Designing a minibinder against YybR

The target is YybR, a putative bacterial HTH-type transcriptional regulator.

Target sequence: MKDQTMYPDCTNHPCPVETTLNILSGKWKGIILYRLLGGKRRFNELKKLIPNVTRRTLTLQLRELERDKVVKRTVYAEVPPRVEYELTTIGISMSPIIRSMYDWGLNYQTEAKL

Starting binder: DKKLDKLSAQIEKDARKAGKEFDKIEKKGPNASKGKIRKVKKKFDKILDQIEIFLYEARVNGLLLDYYDDVEKAKLQRKILKERIKKLNKLLN

Predicted structure:
Amino acid sequence: MKDQTMYPDCTNHPCPVETTLNILSGKWKGIILYRLLGGKRRFNELKKLIPNVTRRTLTLQLRELERDKVVKRTVYAEVPPRVEYELTTIGISMSPIIRSMYDWGLNYQTEAKL
Amino acid sequence: DKKLDKLSAQIEKDARKAGKEFDKIEKKGPNASKGKIRKVKKKFDKILDQIEIFLYEARVNGLLLDYYDDVEKAKLQRKILKERIKKLNKLLN
């Protein structure tokens, strides 16, 4: 019965692991959240920080992250207007996940180089 | 698209500069030079023309989603500039 206490049953759908994977789905969302750990970003700043992402893809990914409430988009009605993206409180709470993904990936890359 | 990137950057640059000039006029109120008021109005009209070109080009090239933030900013900028022109017209009266 150790398996029940260490690896709780996921009979309530969706499984909590699945919930996390759905929020981080695809290649780009984890990378976007990683870059937003560094603070507020405008669209073009994010695009520069994420090589090879297209404008269309970045827009769609940000819309999904905003829908999932992990990213906040703010429009400032100044002259000229400004749009900024930042992590919400929920998004910030994902930081340990994102940092662990980075650390594990870095270690994997280092071993593959060797 | 290089054309849309350049146009968006130019709109932002011109709006920032003209916006600073507007702020100075707004602080002076009735004491503001009518010549400076007319000059800023002309700059706003030019920026409005640039905005219409940007919005048209984004739409006809199917790039509204690609430039989603820039399109939203352009529409908001248009609204703000039209309101500011109304304020400047009141100062000329």

Every structure and every effect on binding described here comes from prediction, so each is presumably a reasonable guess, but none is a measurement.

1. The first design makes K73I and I80Q in the binder's third helix. K73 lies against target P81, R82 and V83, close to the like charge of target R42, while I80 touches target A77 and V79. The pair is predicted to be harmless. I73 keeps the lysine's packing without its charge, and Q80 hydrogen-bonds to the backbone of target A77 and E78. With no net gain, the starting binder remains the incumbent.

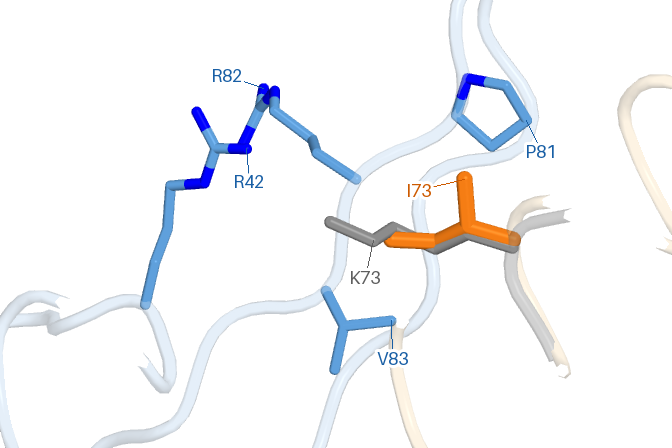
K73I beside target R42, P81, R82 and V83, with the old side chain in gray, the new one in orange and target residues in blue. Dashes in these pictures mark polar contacts in a single prediction; the text counts only contacts that most of the models share.

2. D66Y replaces an aspartate salt-bridged to target R56, and K73W replaces the lysine over target P81, R82 and V83. The prediction is that this is very harmful, and the binder no longer docks convincingly. Either the lost acid or the bulk of tryptophan could be responsible.

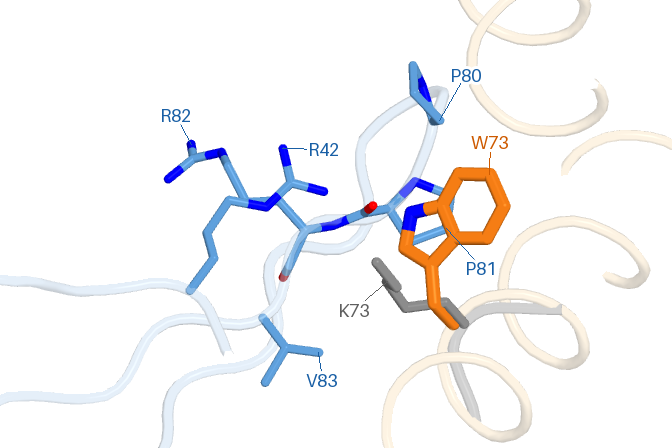
K73W, laid onto the earlier design's pose, with target R42 and P80 to V83.

3. Next come L65R and R84K. L65, in the loop before the third helix, nestles against target R56, T59 and L60, and R84 touches target V79. This design is predicted to be very harmful, with no reliable placement on the target. I suspect L65R more than the conservative R84K, since it puts a positive charge beside target R56.

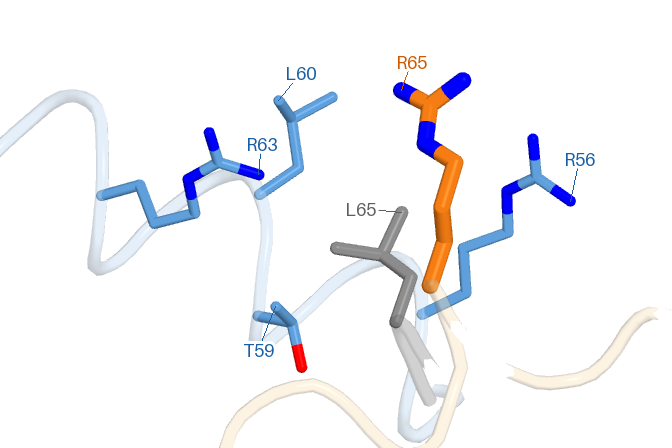
L65R with target R56, T59, L60 and R63.

4. This design combines D5Q, L65E, Y68G and I80Y. D5 pairs with target R55, L65 sits by target T59 and L60, Y68 rests against target T59 and R73, and I80 meets target A77 and V79. Together they are predicted to be very harmful, leaving the binding mode uncertain. With so much changed, including a helix-weakening glycine, no single cause stands out.

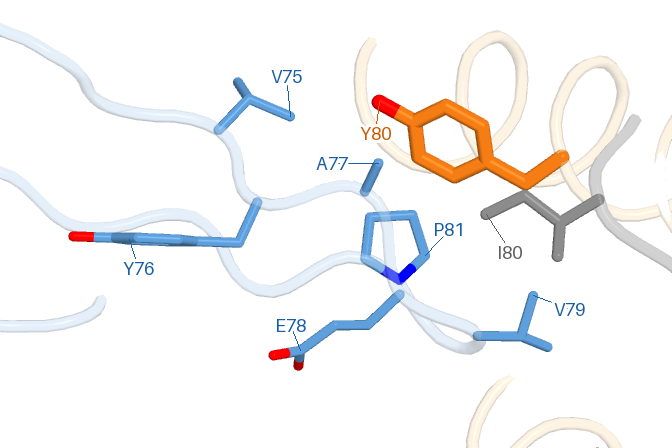
I80Y with target V75 to V79 and P81.

5. L65D, Y67V and D70Y alter the leucine at target R56, T59 and L60, a tyrosine leaning on target R55, and an aspartate salt-bridged to that same arginine. The set is predicted to be very harmful, and no trustworthy complex emerges. An acid at 65 might seem to suit the nearby arginines, but it probably cannot replace leucine's nonpolar contact. The hold on target R55 may suffer too.

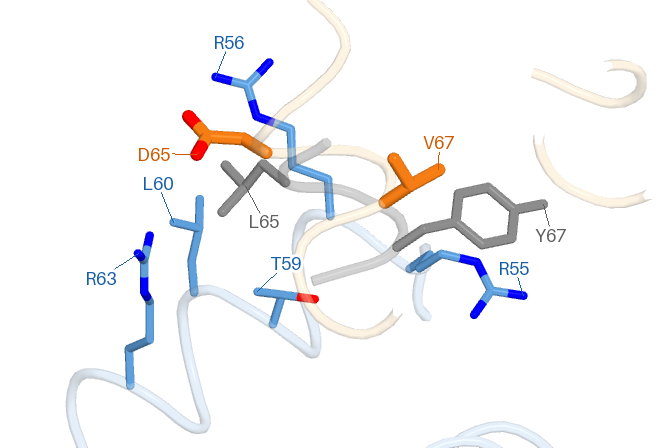
L65D and Y67V with target R55, R56, T59, L60 and R63.

6. L65F and K73F put aromatic rings in place of the leucine by target L60 and the lysine by target P81. The predicted effect is very harmful, again without a settled position for the binder. Hydrophobicity alone seems insufficient: at least one of these sites probably cannot fit a rigid ring.

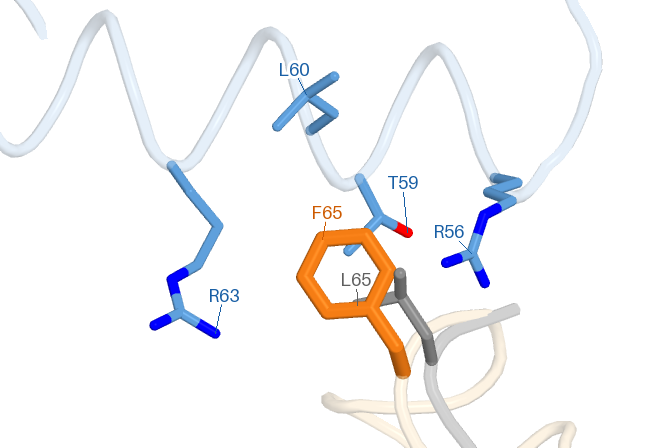
L65F with target R56, T59, L60 and R63.

7. A15L, D66E and I80W each enlarge a side chain. A15, in the first helix, only grazes target V79 and P80, D66 pairs with target R56, and I80 touches target A77 and V79. The combination is predicted to be very harmful. E66 keeps the salt bridge and L15 reaches target V79 and P80, but both W80 and binder L76 lose touch with target A77. Added bulk may be pushing the binder off this target loop.

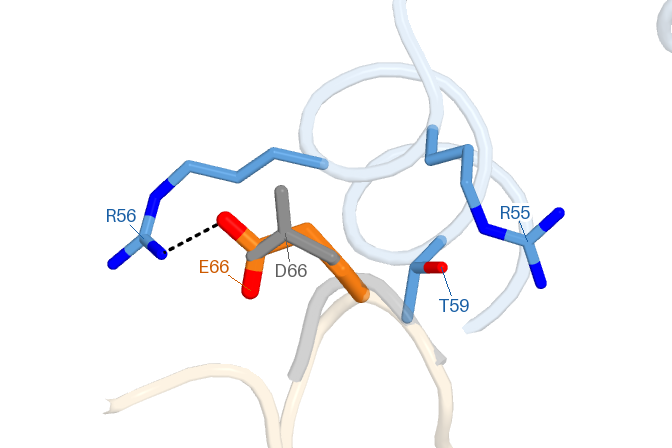
D66E with target R55, R56 and T59.

8. Y68R and I80L change the tyrosine against target T59 and R73 and the isoleucine against target A77 and V79. The pair is predicted to be helpful and becomes the incumbent. R68 forms a salt bridge with target E66 and a hydrogen bond with target Y85, while L80 extends its contact to target E78. Either gain might outweigh placing R68 near target R63 and R73 and losing backbone hydrogen bonds from the binder's loop.

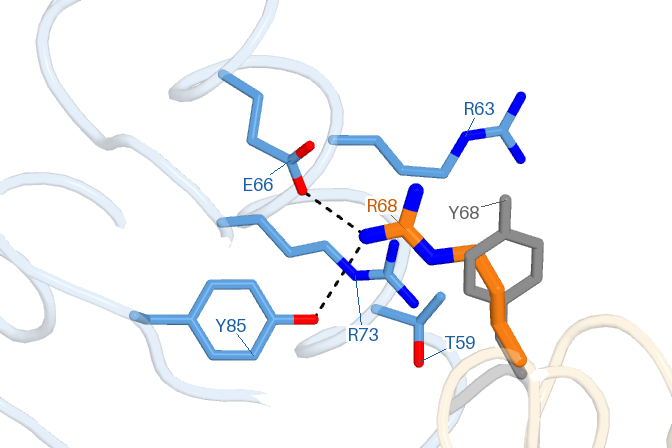
Y68R with target T59, R63, E66, R73 and Y85.

9. On this new background come E12D, D66M and K73S. E12 pairs with target R42, D66 pairs with target R56, and K73 spans target P81 to V83. These mutations are predicted to be very harmful. D12 loses its salt bridge, apparently too short despite the same charge, and M66 keeps its packing but cannot pair with arginine. S73 reaches only target P81, and binder D70 lets go of target R55. The losses probably add up.

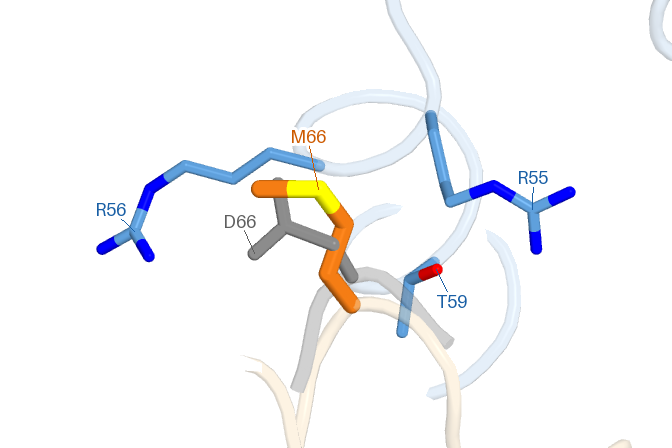
D66M with target R55, R56 and T59.

10. E12F and E72Q replace glutamates paired with target R42 and R73, respectively, and L80S replaces the leucine along target A77 to V79. The design is predicted to be very harmful. F12 touches only target P80, Q72 holds target R73 through a hydrogen bond, and S80 hardly reaches target V79. The binder's loop regains its backbone hydrogen bonds, but that seems too little to repay the lost salt bridges and packing.

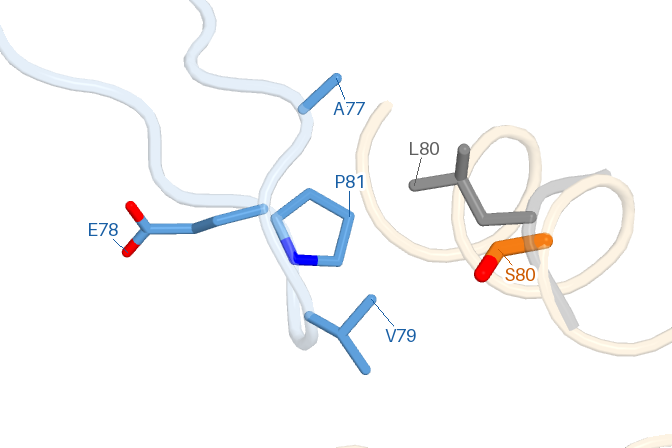
L80S with target A77, E78, V79 and P81.

11. Here the mutations are I37V, D66E and Q77L. I37, in the second helix, has no lasting contact with the target, D66 pairs with target R56, and Q77 lies against target P80 and P81. Predicted to be helpful, the set becomes the incumbent. V37 stays off the interface and E66 preserves the salt bridge, while L77 settles against target V79 and P81. That nonpolar match is the likeliest benefit, though it is not tested alone. D66E also appeared in design 7, so it is evidently tolerable in the right company.

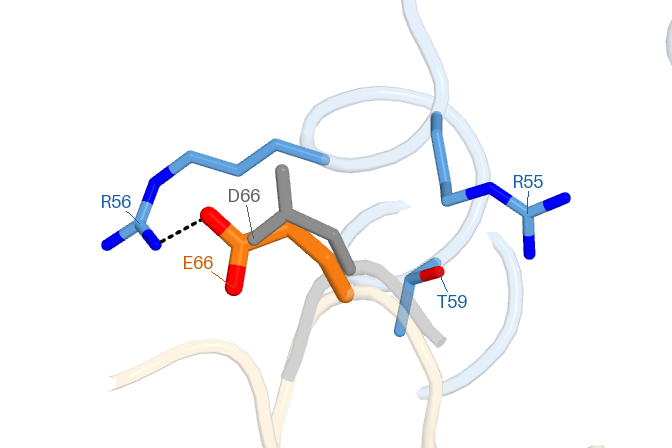
D66E with target R55, R56 and T59.

12. A15Y, D69F and L76G come next. A15 skims target V79 and P80, and L76 touches target A77 and P81. D69 salt-bridges to target R73, hydrogen-bonds to target Y85 and lies against target V83. The result is predicted to be very harmful, with no dependable docking. Phenylalanine can make neither of D69's polar bonds, though the glycine in the helix or the bulk at 15 could matter as much.

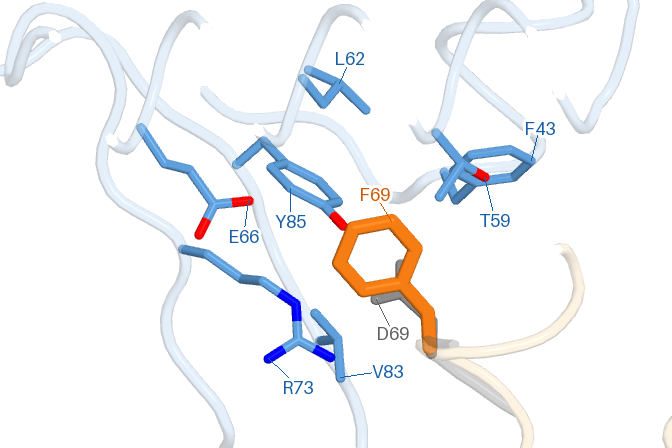
D69F, laid onto the earlier design's pose, with target F43, T59, L62, E66, R73, V83 and Y85.

13. This design carries R16Y, E66Y and L77V. R16 touches target P80 near the like charge of target R42, binder E66 pairs with target R56, and L77 covers target V79 and P81. The trio is predicted to be very harmful. Y16 removes the repulsion, and Y66 spreads over target R56, T59 and L60, but the salt bridge is gone. Binder L65 loses target L60, V77 loses target V79, and L76 and L80 lose target A77. The new ring may be displacing better contacts.

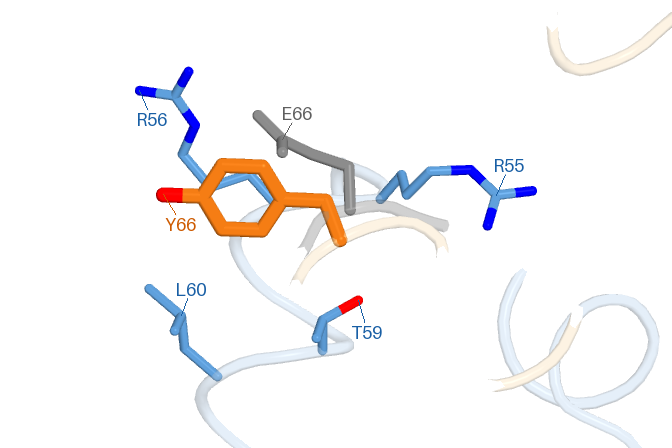
E66Y with target R55, R56, T59 and L60.

14. E12L, L65T and Y67H alter the glutamate paired with target R42, the leucine against target T59 and L60, and the tyrosine on target R55. They are predicted to be harmful, though less severely than the preceding set. H67 still meets target R55, but L12 cannot form the salt bridge and T65 retains only target L60. Those losses plausibly explain the decline.

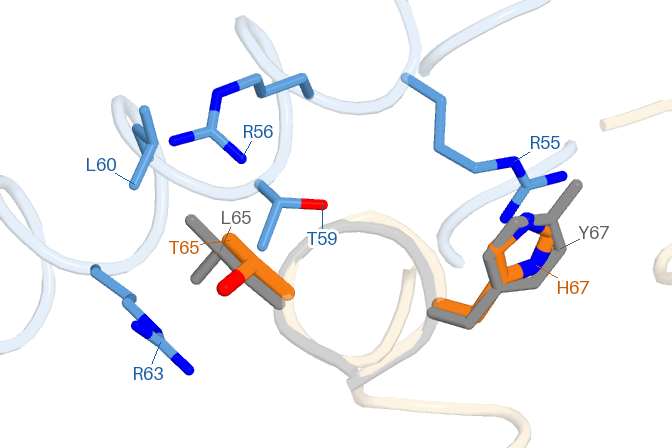
L65T and Y67H with target R55, R56, T59, L60 and R63.

15. E66D and R68Y restore starting residues, alongside E72T and K73I. Binder E66 pairs with target R56, R68 bonds to target E66 and Y85, E72 pairs with target R73, and K73 spans target P81 to V83. This combination is predicted to be helpful and takes over as the incumbent. D66 keeps its salt bridge, and Y68 lies across target T59, R63 and R73 without repelling the arginines. T72 hydrogen-bonds to target R73 and touches target V75, while I73 preserves the lysine's packing. The binder's loop also recovers its backbone hydrogen bonds to target R56 and T59. Less positive charge against a basic surface may help, but the contributions cannot be separated.

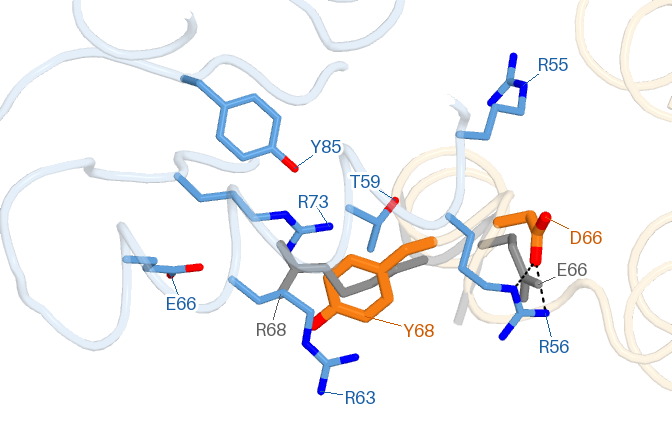
E66D and R68Y with target R55, R56, T59, R63, E66, R73 and Y85.

16. E12V, L65Q and D69T change the glutamate paired with target R42, the leucine against target R56, T59 and L60, and the aspartate bonded to target R73 and Y85. The predicted outcome is very harmful. T69 keeps the hydrogen bond to target Y85 and touches target F43, but neither it nor V12 can form a salt bridge. Q65 only brushes the target, and binder G62 loses its backbone bond to target R56. Several anchors seem to weaken at once.

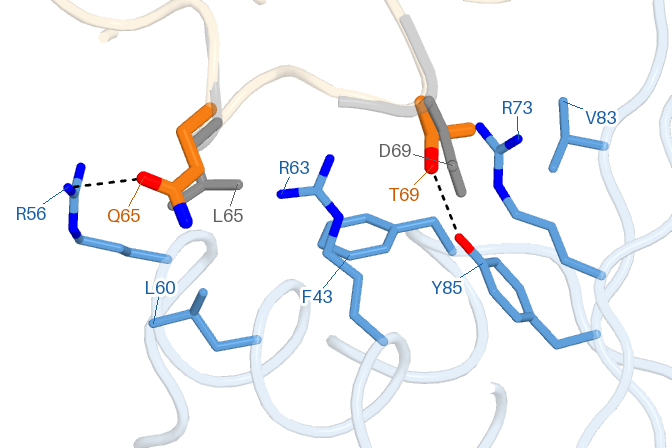
D69T and L65Q with target F43, R56, L60, R63, R73, V83 and Y85.

The best binder overall is design 15, which has a confidently modelled interface and is predicted to be far better than the start. Its net mutations are I37V, E72T, K73I, Q77L and I80L.

Final binder: DKKLDKLSAQIEKDARKAGKEFDKIEKKGPNASKGKVRKVKKKFDKILDQIEIFLYEARVNGLLLDYYDDVTIAKLLRKLLKERIKKLNKLLN

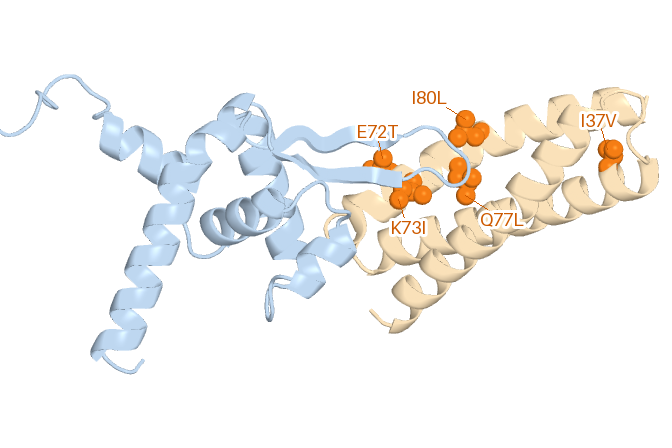
The final complex, with the target in pale blue, the binder in pale orange and side chains that differ from the start as orange spheres.

What YybR wants has to be inferred, since every design changed several residues at once. The predictions favor acids facing its arginines: binder E12 at target R42, aspartate or glutamate at binder 66 for target R56, and binder D69 at target R73 and Y85. Binder D5 also pairs with target R55. Every design that gave up one of these salt bridges was predicted to be harmful. Binder 72 is more forgiving, as threonine serves there, and binder 68 accepts tyrosine or arginine.

The predictions also favor medium-sized aliphatic side chains for packing. Binder L65 belongs against target T59 and L60, and no design replacing it held its ground. Along target A77 to V83, the preferred set is binder I73, L76, L77 and L80, with a small alanine at 15, although lysine at 73 and glutamine at 80 are tolerated. The changes to avoid appear to be aromatic rings at binder 65, 66, 73 or 80, serine or glycine in place of packing residues, and the loss of the acids at 12, 66 and 69.